Researcher: The site on this Methylase-associated X1 domain-containing protein, a bacterial target, mixes loops, strands and helices, with oily side chains close to charged ones. How can a 76-residue helical minibinder satisfy both kinds of chemistry?

Target sequence: MFLSALDGFVASHSDVTLKPLEVDLVGQLPPKLRVYLYNATYPPGGRGMGEHKIQLIVPGQARNERGNFNSSGGRIPLLVGYRPDIKVFVLWDAEMYPDFAYSRNVQVLPETIYEAFAQGLGRQIRRLGSGQAEVVIAAEARQLSDAILERQKETLKRLFGAQG

Starting binder: NRRRRRRIGYLEAMLVNLEEDIGNLERKVERLRRREESGEGSPNTERVMRMLERQIRIKKRLFRRVLRALRRLRAQ

Modeller: Each step compares a variant with the baseline, the best design so far. All structures and binding effects here are computed, not measured.

Researcher: With R7N in its first helix, does the binder hold the target more firmly?

Modeller: No, the prediction is less firmly, so R7 stays. Arginine forms a salt bridge with target E95 and lies against L159, although it is near the like-charged R158. The shorter asparagine loses the bridge and only grazes L159, which probably explains the cost.

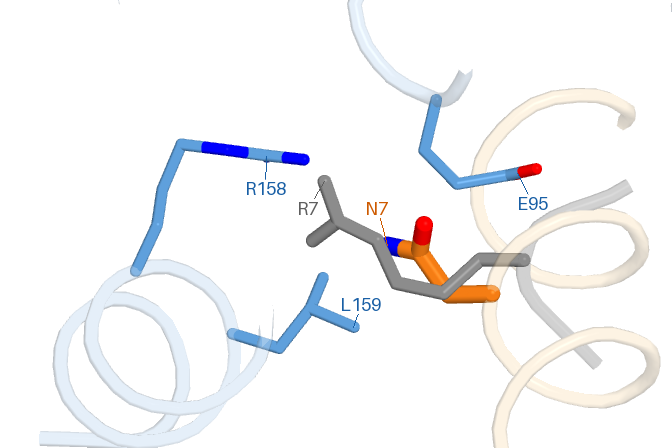
R7N beside target E95, R158 and L159, with the old side chain gray, the new one orange and target residues blue. Dashes in these pictures mark polar contacts in a single prediction; the discussion ignores those that don't recur across predictions.

Researcher: Assess whether R65K, in the second helix, damages binding.

Modeller: It doesn't; predicted binding is stable. Arginine rests against target Q163, and lysine against F160 instead. One long, positive side chain seems to serve as well as the other, and the baseline keeps R65.

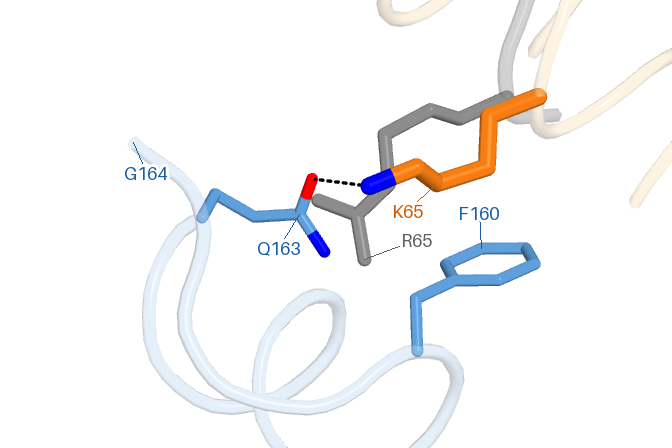
R65K with target F160, Q163 and G164.

Researcher: True or false: G9V with V16A changes binding very little.

Modeller: True, as modelled, so neither is adopted. Both sit in the first helix. Valine at 9 trades glycine's backbone hydrogen bond to target S71 for packing against it, while alanine at 16 almost loses touch with G74. The effects could be small or could cancel.

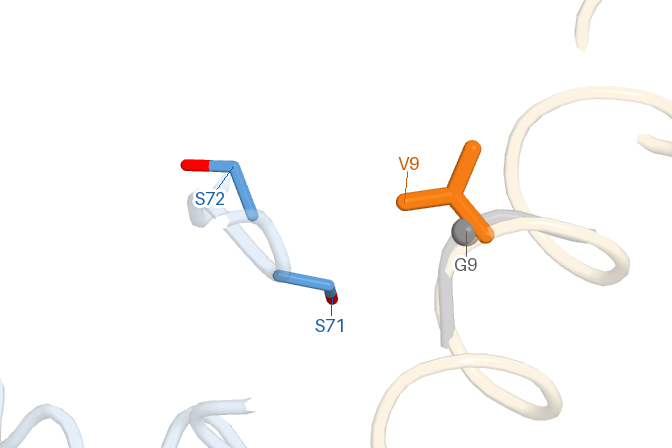
G9V with target S71 and S72.

Researcher: Claim: Y10E makes a better binder than the baseline. Agree or disagree?

Modeller: Disagree; it is predicted to bind far worse and is discarded. The first-helix tyrosine lies against target I76, P77, E95, T155 and L159. The variant has no reliable pose, but plausibly it suffers from losing that broad ring and bringing a negative charge near E95.

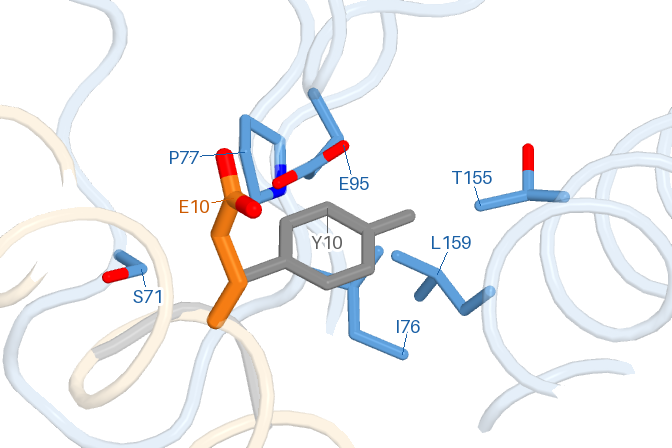
Y10E, laid onto the earlier design's pose, with target S71, I76, P77, E95, T155 and L159.

Researcher: What does A13N do to the strength of the complex?

Modeller: It weakens the predicted complex greatly, so A13 remains. This first-helix alanine nestles against target G74, R75 and I76. The asparagine variant cannot be placed with confidence; I infer that there is too little room for a larger, polar group.

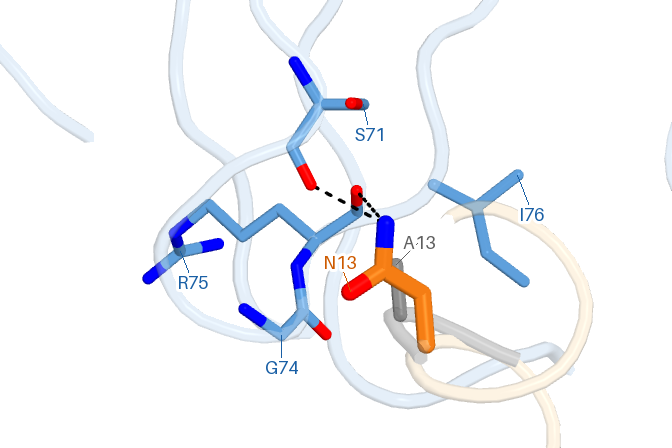
A13N with target S71, G74, R75 and I76.

Researcher: Does D21Q, farther along that helix, give a firmer hold?

Modeller: Yes, the computed hold is firmer, and this becomes the baseline. Aspartate simply rests on target P31. Glutamine hydrogen-bonds to the backbone of Q28 and to Q152, and packs against L29 and P30. Its extra length and ability to donate hydrogen bonds probably let it link the target's loop and helix.

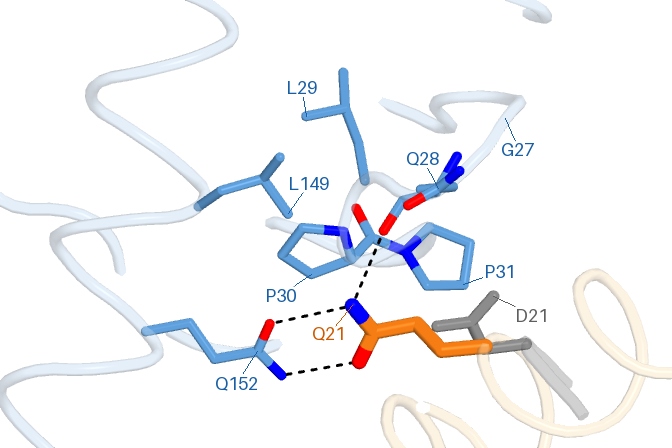
D21Q with target G27, Q28, L29, P30, P31, L149 and Q152.

Researcher: Assess whether R7L together with A69L harms binding.

Modeller: It doesn't; predicted binding improves, and both join the baseline. L7 gives up the salt bridge but packs against target E95 and L159. In the second helix, L69 meets Q163 where alanine meets F160, and binder L62 gains contact with L156 and F160. Neither change can take the credit alone, but the salt bridge appears replaceable.

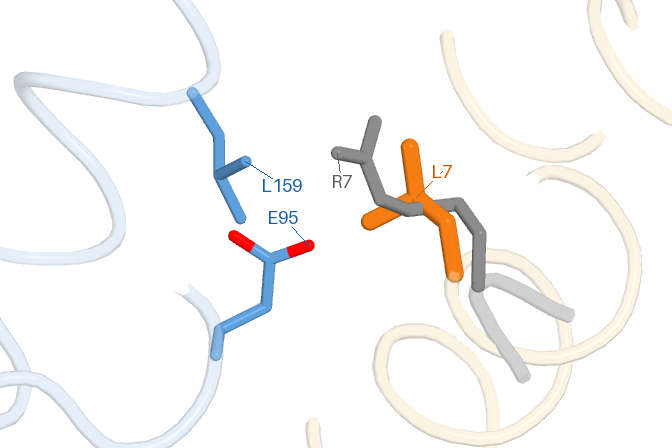
R7L with target E95 and L159.

Researcher: True or false: M14Y makes little difference.

Modeller: False; modelled binding deteriorates, and M14 is retained. In the baseline, this first-helix methionine touches target I76, Q152 and L156, whereas tyrosine keeps only L156. A flexible chain may follow this surface better than a rigid ring.

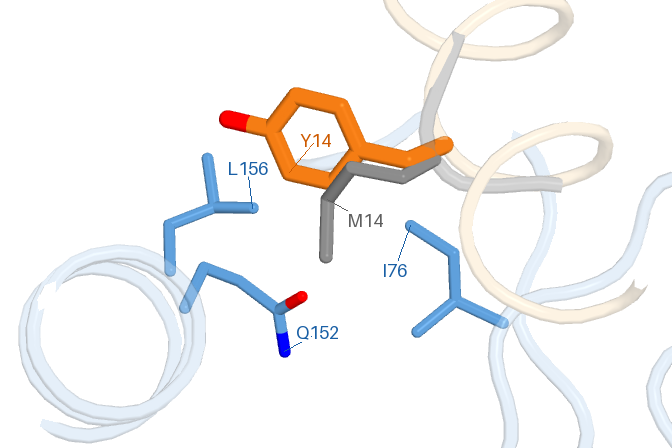
M14Y with target I76, Q152 and L156.

Researcher: Claim: the Y10M variant beats the baseline. Do you agree?

Modeller: No, its predicted binding is far worse, so Y10 stays. Methionine keeps the contact with target E95 but loses I76, P77, T155, L159 and the backbone hydrogen bond to S71. Taken with the glutamate result, this suggests that the ring's breadth matters and oiliness alone is insufficient.

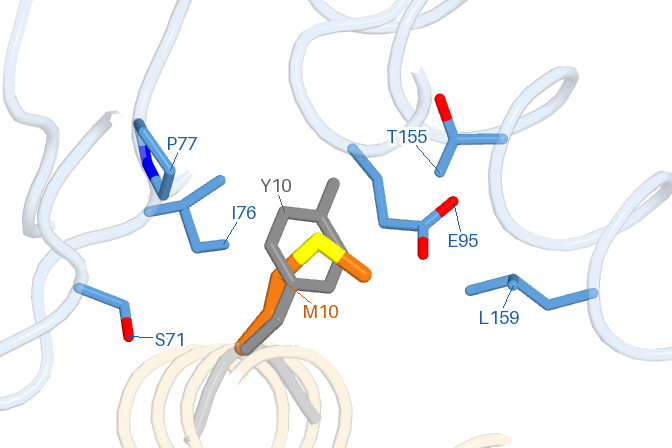
Y10M with target S71, I76, P77, E95, T155 and L159.

Researcher: What do L11V and N24Q, both in the first helix, do to the complex?

Modeller: Nothing notable in the prediction, and the baseline stands. Leucine and valine at 11 both merely brush target L159. N24 hydrogen-bonds to the backbone of target G27, while glutamine only skims the target's L25, V26 and P31. That bond seems dispensable, at least in this pairing.

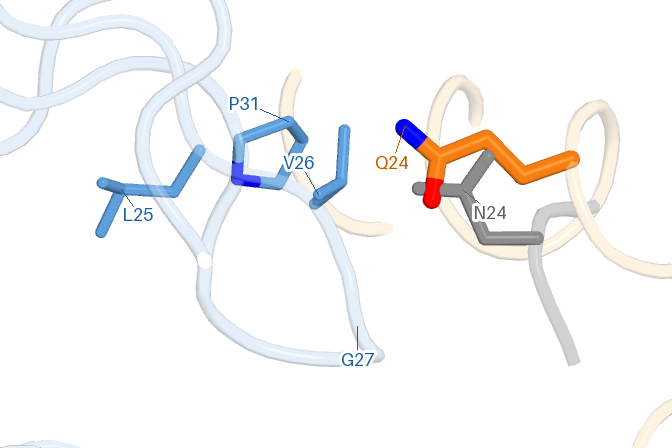
N24Q with target L25, V26, G27 and P31.

Researcher: With N17Y, is the grip any firmer?

Modeller: No, it is expected to be much weaker, and N17 is kept. This first-helix asparagine fits against target P30, P31, K32 and I76 and hydrogen-bonds to the backbones of K32 and G74. Tyrosine yields no trustworthy pose. It is probably too bulky, and it cannot reproduce the amide's bonding pattern.

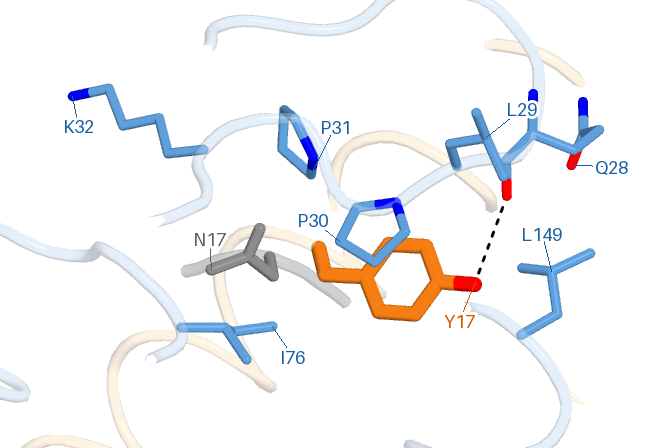
N17Y with target Q28, L29, P30, P31, K32, I76 and L149.

Researcher: Assess whether R6H, early in the first helix, hurts binding.

Modeller: It doesn't; computed binding holds steady, so the baseline keeps R6. Both residues pack against target N68 and hydrogen-bond to it. Histidine loses the salt bridge to D99 but adds contact with P98, and binder R2 pairs with D99 instead, which may compensate.

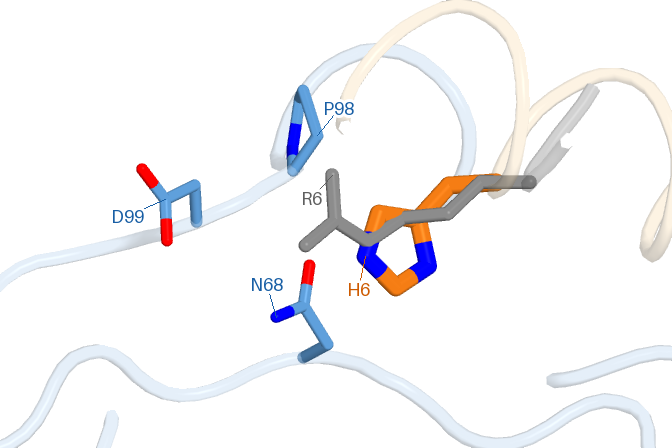
R6H with target N68, P98 and D99.

Researcher: True or false: L7A with L11M leaves binding much as it is.

Modeller: False; predicted binding deteriorates sharply, and both are dropped. Alanine at 7 makes a backbone hydrogen bond to target E95 but loses leucine's packing on E95 and L159, while methionine at 11 settles against L159. A need for a longer side chain at 7 would also fit R7N, though this pair does not isolate the cause.

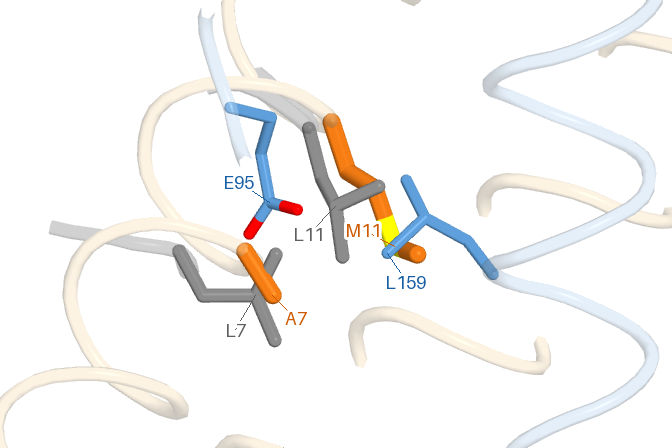
L7A and L11M with target E95 and L159.

Researcher: Claim: L62D, in the second helix, gives a better binder. Agree or disagree?

Modeller: Agree, it is predicted to bind better and becomes the baseline. Aspartate touches target L156 and F160 just as leucine does, and binder L7 loses its contact with L159. The contacts don't explain the gain, since a charge beside oily residues is usually unfavorable.

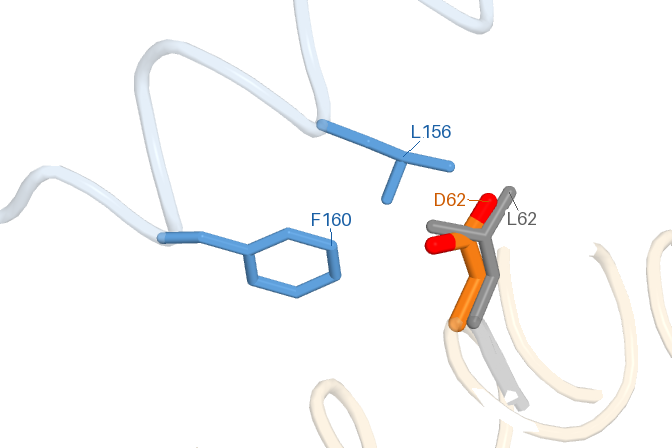
L62D with target L156 and F160.

Researcher: What happens to the complex with Q21Y and D62N?

Modeller: It is much weaker as modelled, so neither carries forward. Y21 hydrogen-bonds to the backbones of target Q28 and L29 and lies along the loop from Q28 to P31, but loses the bond to Q152. N62 scarcely reaches L156 and F160, and binder A13 loses R75 and I76. Either change could be responsible; the added loop contacts do not rescue the pair.

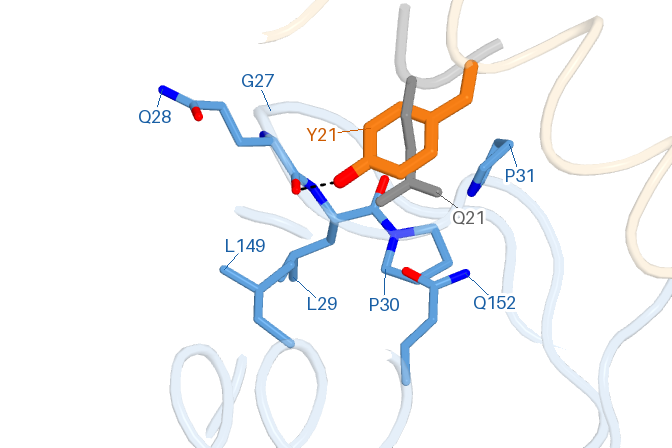
Q21Y with target G27, Q28, L29, P30, P31, L149 and Q152.

Researcher: Does L18Y, in the first helix, make the binder hold more firmly?

Modeller: No, far less firmly in the prediction, so L18 stays. Leucine makes only glancing contact with target Q152 and L156. Tyrosine packs against Q152, but binder M14 loses I76 and Q152, and Y10 loses L159. The ring may disturb its neighbors' fit.

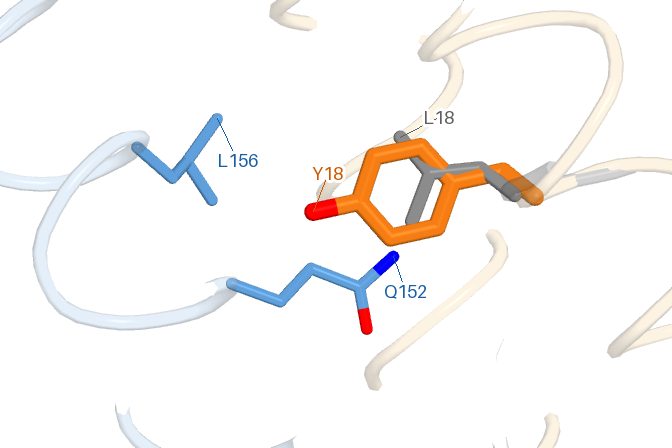
L18Y with target Q152 and L156.

Researcher: Which design comes out best overall?

Modeller: The one carrying R7L, D21Q, L62D and A69L. Its predicted binding is far better than the starting design's, and its interface is modelled with confidence.

Final binder: NRRRRRLIGYLEAMLVNLEEQIGNLERKVERLRRREESGEGSPNTERVMRMLERQIRIKKRDFRRVLRLLRRLRAQ

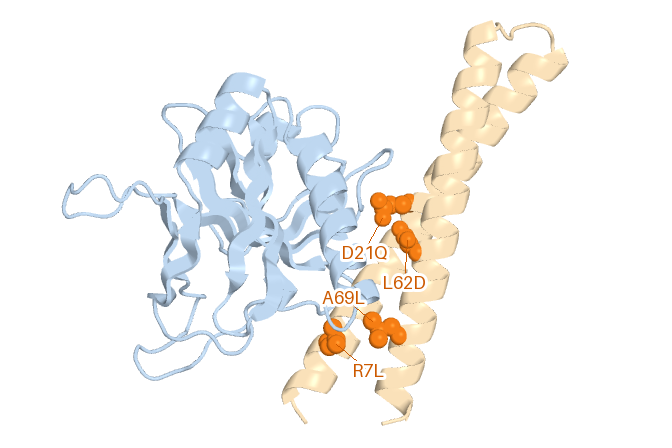
The whole final complex, with the target pale blue, the binder pale orange and side chains that differ from the start as orange spheres.

Researcher: So what does this target want from a binder?

Modeller: The predictions favor an interface carried mainly by the first helix. They favor a broad ring at Y10 spanning target I76, P77, T155 and L159, a small A13 against G74 to I76, and a flexible M14 reaching I76, Q152 and L156. Amides suit two positions: N17 bonds to the target's backbone, and Q21 links Q28 with Q152. Leucine at 7, against target E95, is favored in combination with L69.

The second helix covers target L156 and F160 through D62, R65 and V66, though the preference for aspartate is unexplained. Positions 6 and 65 tolerate histidine and lysine, respectively. The predictions argue against replacing Y10 with glutamate or methionine, enlarging A13 to asparagine, putting tyrosine at 14, 17 or 18, and probably shortening the side chain at 7.